# Designing a minibinder for a Methylomonas DNA-binding protein

The surface this binder came to cover, on a DNA-binding protein from Methylomonas, spanned helices, strands and loops. It was rich in arginine and lysine, whose charged tips can form salt bridges and whose long stems offer packing surfaces, and it also included a phenylalanine and a valine.

The target sequence, possibly one domain of the protein: MPVLSTVNQFTDKHQAFTKGGLRALIFNENSNGLAKAGAVVRLGRKVLIDEAKFFAWVESQNAGAA

The starting minibinder, 88 residues long: SKSKREILLEELELMVEEAKKLKLKRPSDREENRNIVALLKSVLASPENYSTEEIEKIDRLAIQYLYDIADDEAPELEPFLEEFDRRF

Predicted starting complex, target first:
């Protein structure tokens, strides 16, 4: 079962991320790979983060392949 | 009838007025609220500088913010969001 969090819940649990930073990542989700990773879950106009997929995406950004 | 662009601008007008009323305790929430309000005001002051696609993205950002803060510090937003959803 995925752990789904709002931006506020996510940043409360993972304080290395700011609310503004996370909303910017979601705003650009179609260009930064976050949407492709499946990390953004939309229920109507509500936005939730799938934490496992989000952190998998983070790892992919920091793997050093670039 | 109203165009998509006109509807989006009406949504921004309503959202900025609601966001301005919020009394948020956490400094990070106050900072985020100020930034959202400033962005909405910029669009509303000079909408000719924004494409309809840009306005739609900003609308999505603003409504996501309002839903998120309603679930946290500002449950008083729920009636606004219910009416907003019914209307738009």
């Amino acid at each position: 079962m995925p752990v789904l969090s709002t931006v506020n819940q996510f940043t409360d649990k993972h304080q290395a991320f700011t609310k503004g930073g996370l909303r910017a990542l979601i705003f650009n989700e179609n260009s930064n790979g976050l949407a492709k990773a499946g990390a953004v879950v939309r229920l109507g106009r509500k936005v939730l983060i799938d934490e496992a997929k989000f952190f998998a995406w983070v790892e992919s950004q920091n793997a050093g392949a670039a | 009838s109203k165009s998509k662009r006109e509807i989006l601008l009406e949504e921004l007008e309503l959202m900025v007025e609601e966001a301005k009323k919020l009394k948020l305790k956490r400094p990070s929430d106050r900072e985020e609220n100020r930034n959202i309000v400033a962005l909405l005001k910029s669009v509303l002051a000079s909408p000719e500088n924004y494409s309809t696609e840009e306005i739609e993205k900003i609308d999505r950002l603003a409504i996501q913010y309002l839903y998120d803060i309603a679930d946290d510090e500002a449950p008083e937003l729920e009636p606004f969001l219910e009416e907003f959803d019914r209307r738009f």

All structures and binding outcomes here came from computed models of the complex and were not measured. At each step, a script made one or two replacements in the baseline, the best design so far. The starting design had no reliably predicted position on the target, so its contacts could not be assigned.

1. The first step put asparagine in place of Asp72, in the binder's third helix, where the original contacts were unknown. The prediction was essentially unchanged, and the starting design remained the baseline. Removing this negative charge left the binder's placement uncertain.

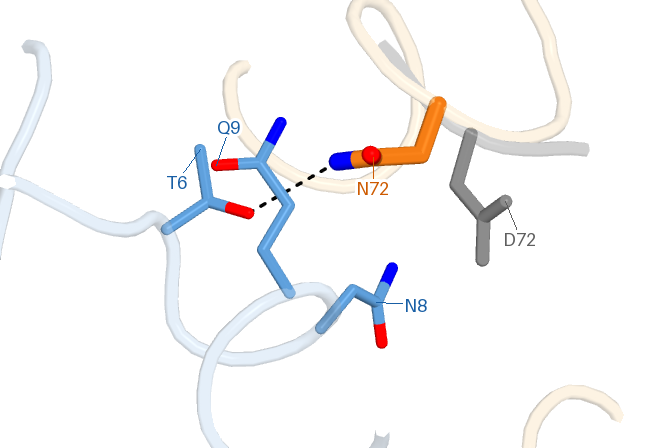
Asparagine (orange) in place of binder Asp72 (gray), with target Thr6, Asn8 and Gln9 in blue. Each close-up shows one of several predicted models, with close polar atoms joined by dashes; the description keeps to bonds found in a majority of the models.

2. Tyrosine went in place of Asp68, another third-helix residue without assignable partners. The variant came out behind in the prediction and was dropped. Losing an acid may have been unhelpful against so basic a surface, but there was no dependable model of the interface to confirm that.

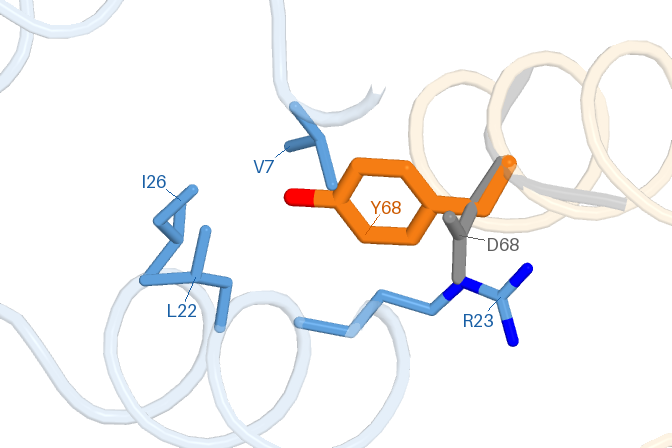
Tyrosine in place of Asp68, with the old binder laid onto the new pose and target Val7, Leu22, Arg23 and Ile26 shown.

3. This step combined tryptophan in place of Glu32, in the second helix, with methionine in place of Asp68. Neither acid had known contacts. The pair made a poorer predicted binder and was discarded. Placement remained unresolved. Both replacements traded negative charge for hydrophobic bulk, and their effects could not be separated.

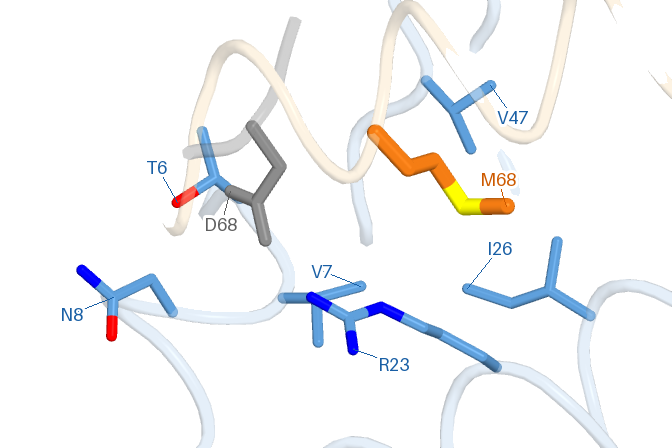
Methionine in place of Asp68, with target residues including Val7, Asn8, Arg23 and Val47.

4. Asparagine was tried in place of Asp85, in the fourth helix, again with no original contacts to go on. It came out about level in the prediction and was not kept. The model still could not say where the binder sat.

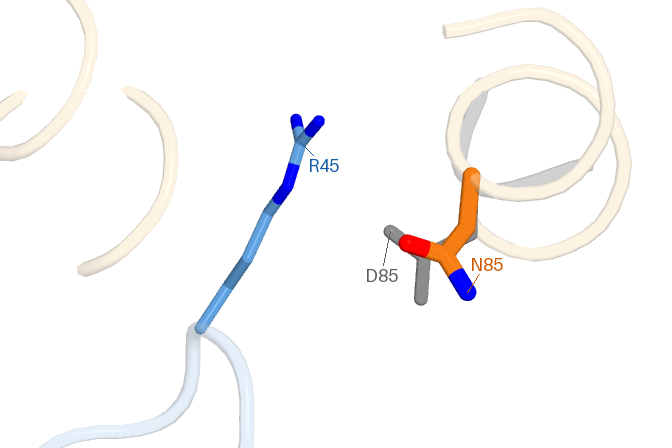
Asparagine in place of Asp85, with target Arg45.

5. Next came asparagine in place of Asp29, a second-helix residue whose partners were likewise unknown. This was a predicted gain and became the baseline. The binder now had a credible position, with its Asn29 hydrogen-bonded to target Lys19. An amide is close to aspartate in size but can donate hydrogen bonds as well as accept them, which may have suited this polar spot. The lysine contact alone did not explain the preference, since aspartate can also pair with lysine.

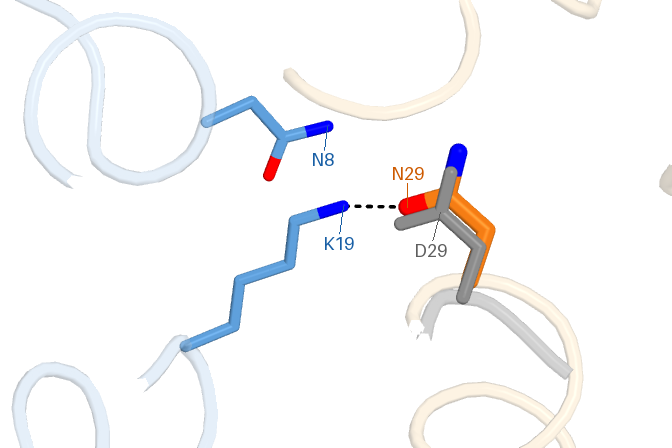
Asparagine in place of Asp29, with target Asn8 and Lys19.

6. Arginine in place of Glu32 was paired with lysine in place of Gln64, in the third helix. Glu32 had rested against target Arg23 and formed a salt bridge with it, while Gln64 lay against target Val47. The variant fell far behind in the prediction and was dropped. Its position became uncertain, plausibly because the pair removed a salt bridge and brought positive charge to an already positive surface.

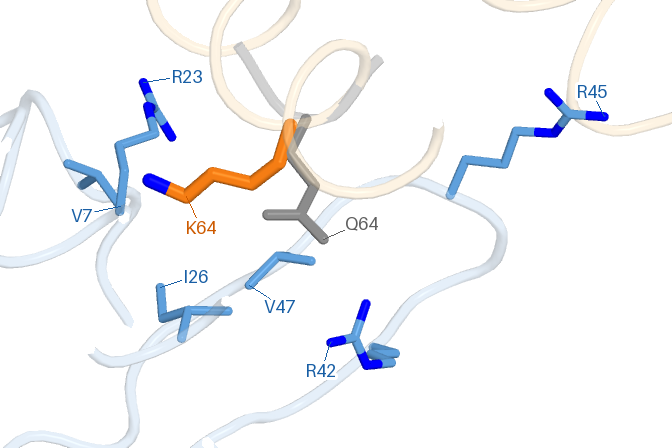
Lysine in place of Gln64, with the variant laid onto the earlier pose and target residues including Arg23, Arg42, Arg45 and Val47.

7. Tyrosine went in place of Phe84, a fourth-helix residue that had grazed target Arg45. The result was a predicted loss, so phenylalanine stayed. The binder could no longer be placed reliably. The added hydroxyl may have been awkward to accommodate, though so faint a contact explained little.

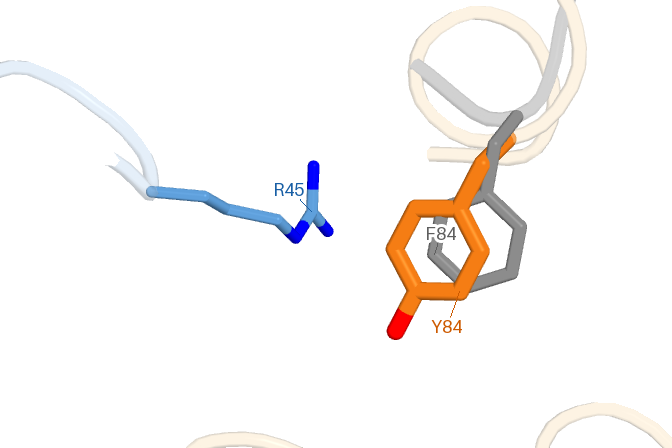
Tyrosine in place of Phe84, with target Arg45.

8. In the first helix, lysine was put in place of Glu17, which had no consistent contact with the target. The prediction hardly moved, and the baseline stood. The lysine found no steady partner either, probably explaining why the charge reversal was tolerated. Elsewhere, binder Arg60 no longer sat close to the similarly charged target Arg42.

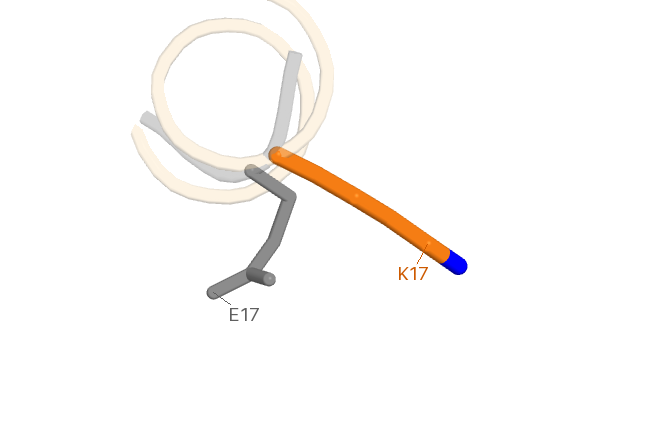
Lysine in place of Glu17, with no target residue near enough to draw.

9. Lysine in place of Glu11, in the first helix, came with phenylalanine in place of Tyr65, in the third. Glu11 had formed a salt bridge with target Arg45, and Tyr65 had brushed target Arg23. This was a much poorer predicted binder and was set aside. No trustworthy interface remained. Repulsion between the new lysine and Arg45 was a plausible cause, but the missing tyrosine hydroxyl could also have mattered.

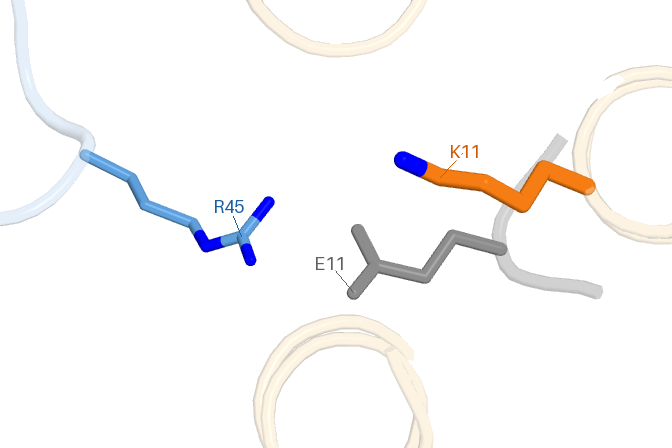
Lysine in place of Glu11, with target Arg45.

10. The third helix received tyrosine in place of both Gln64 and Asp71. The glutamine had leaned on target Val47, and the aspartate had made a salt bridge with target Lys46. A large predicted loss followed, and neither replacement was kept. The binder lost its defined position, perhaps because the rings crowded the helix against the target's strands, though neither tyrosine was tested alone.

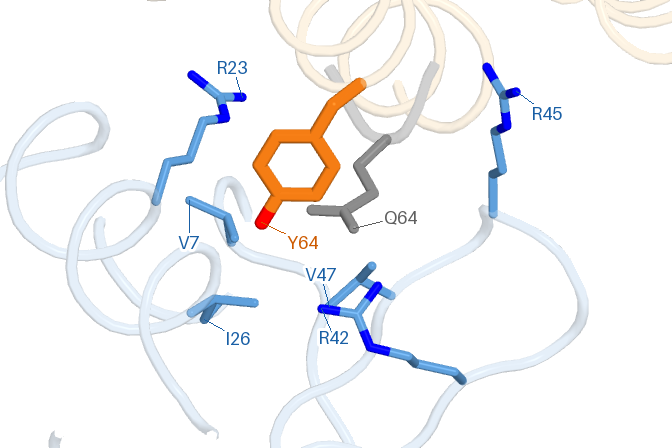
Tyrosine in place of Gln64, with target residues including Arg23, Ile26, Arg42 and Val47.

11. Serine was tried in place of Gln64, the neighbor of target Val47. It came out far ahead in the prediction and joined Asn29 in the baseline. Ser64 still touched Val47, and binder Arg60 now lay against target Arg42. Meanwhile, binder Leu61 lost its contact with target Arg23, and binder Asp71 its salt bridge with target Lys46. The smaller side chain probably let the helix settle differently. A tight space here would also fit the results with lysine and tyrosine, although each had come with a second replacement.

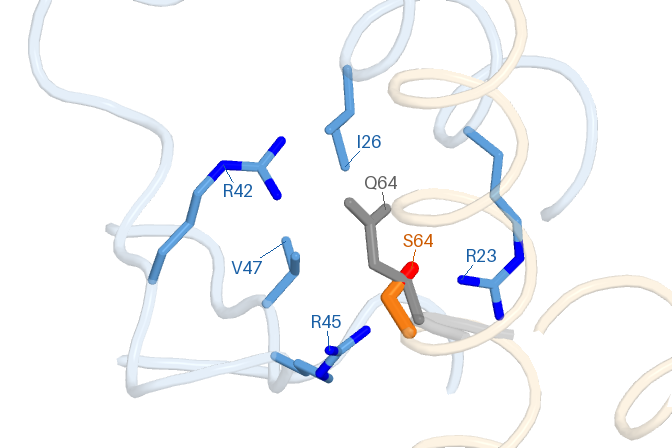
Serine in place of Gln64, with target Arg23, Ile26, Arg42, Arg45 and Val47.

12. Glutamate went in place of Lys57, a third-helix residue that had lain against target Phe27 and hydrogen-bonded to its backbone. Predicted binding was much poorer, and lysine was retained. Glu57 still touched Phe27 but made no hydrogen bond. The likely reason was that lysine can donate one to a backbone carbonyl and a carboxylate cannot. Even on a basic target, the local partner appeared to matter more than overall charge.

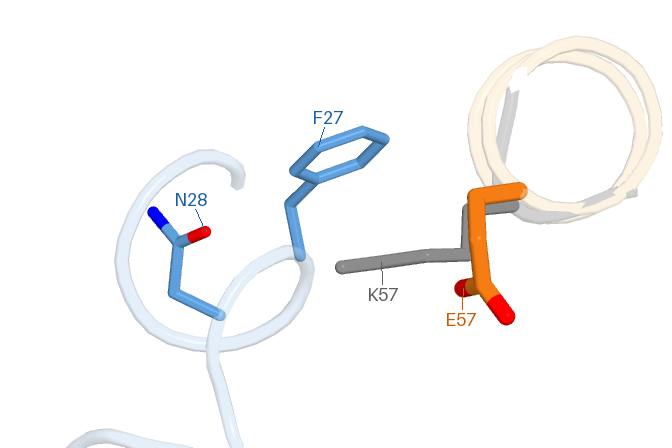
Glutamate in place of Lys57, with target Phe27 and Asn28.

13. In the second helix, glutamate was put in place of Pro27, which had no lasting target contact. The variant roughly tied with the baseline in the prediction and was not carried forward. Glu27 also lacked a steady partner. Binder Asp71 regained its salt bridge with target Lys46 while binder Lys57 lost its hydrogen bond to target Phe27, changes that may have offset each other.

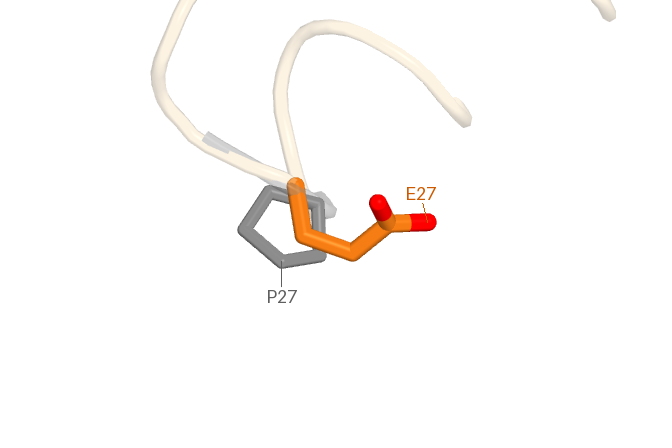
Glutamate in place of Pro27, with no target residue close enough to show.

14. Methionine in place of Glu11 was combined with leucine in place of Ile69, in the third helix. Glu11 had been salt-bridged to target Arg45, and Ile69 had just reached target Asn8. The pair made a better predicted binder, and both entered the baseline. Met11 and Leu69 made only light contact with those same partners. Binder Asp71 recovered its bridge to target Lys46, while binder Asp59 lost one to target Arg45. These contacts did not clearly explain the gain, and neither replacement could take sole credit. They did suggest that Glu11's salt bridge was dispensable, so its removal alone probably did not account for step 9.

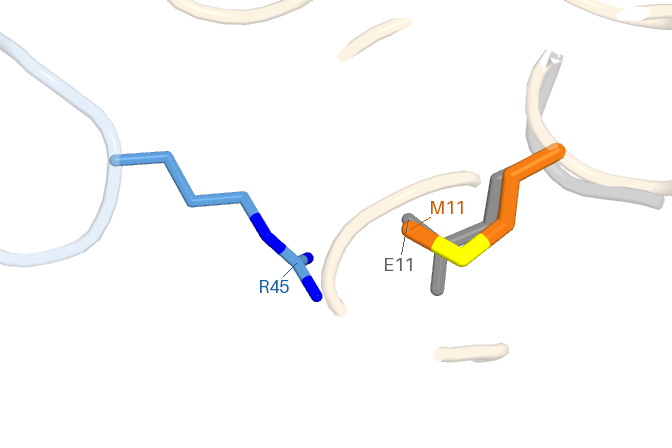
Methionine in place of Glu11, with target Arg45.

15. Phenylalanine went in place of Glu32, and tryptophan in place of Tyr67 in the third helix. Glu32 had packed against target Lys19 and Arg23, with a salt bridge to the latter, while Tyr67 had rested on target Arg45 and Lys46. The variant came out far behind in the prediction and was discarded. Its placement was unreliable. The lost charge pair, the larger ring at position 67, or both could have been responsible.

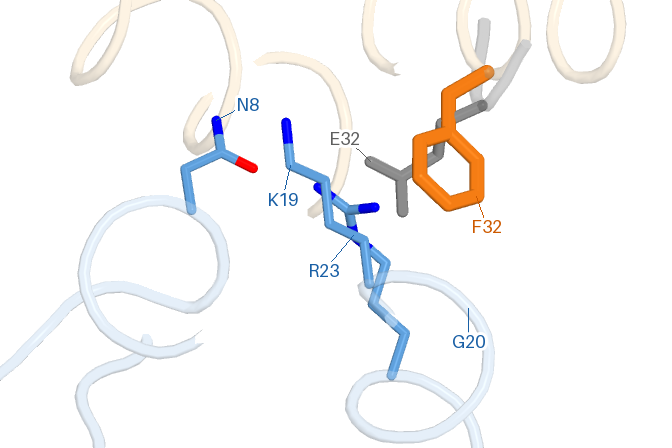
Phenylalanine in place of Glu32, with target Asn8, Lys19, Gly20 and Arg23.

16. Leucine was put in place of Phe88, which sat in the binder's terminal loop and had skimmed target Arg45. This brought a large predicted loss, and the baseline stood. Leu88 actually made fuller contact with Arg45, so the contacts did not explain the result. The aromatic ring may have helped support the binder's own fold.

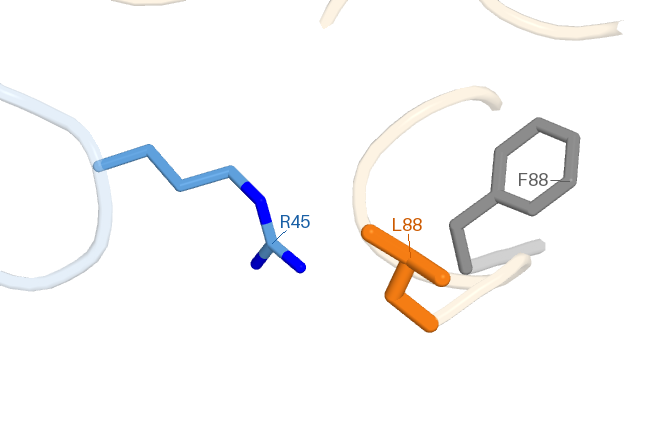
Leucine in place of Phe88, with target Arg45.

The best design was the one from step 14, a far better predicted binder than the start, with a confidently modelled interface. It carried methionine in place of Glu11, asparagine in place of Asp29, serine in place of Gln64 and leucine in place of Ile69.

Its sequence: SKSKREILLEMLELMVEEAKKLKLKRPSNREENRNIVALLKSVLASPENYSTEEIEKIDRLAISYLYDLADDEAPELEPFLEEFDRRF

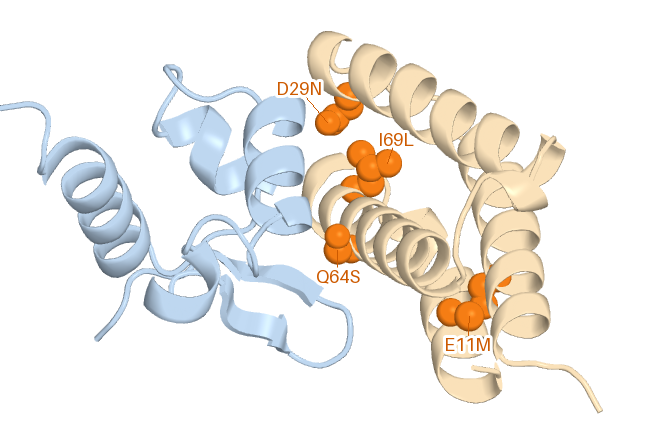
The final complex, with the target in pale blue, the binder in pale orange and side chains that differ from the start as orange spheres.

For this target, the predictions favored a binder that met the basic surface with well-placed acids and packed against the stems beneath the charges. In the final model, binder Glu32 and Asp68 paired with target Arg23, Asp71 with target Lys46, and Asp85 with target Arg45. Binder Tyr65 lay against target Arg23, while binder Ile63, Tyr67 and Phe84 gathered around target Arg45. Target Phe27 was met by the binder's hydrophobic Ile58 and Leu61, along with Lys57. At the polar patch, binder Asn29 hydrogen-bonded to target Asn8 and Lys19, supported by binder Ser28 and Asp72, and binder Arg26 paired with target Asp12.

The clearest predicted preferences, each from a single replacement in the binder, were a neutral amide at position 29, a small side chain at 64, a hydrogen-bond-donating lysine at 57, and phenylalanine at 84 and 88. Met11 and Leu69 were supported only as a pair. With less certainty, because most of the evidence came from paired replacements, the predictions argued against removing the acids at 32 and 68, adding bulk at 64, or pointing new positive charges at the target's arginines.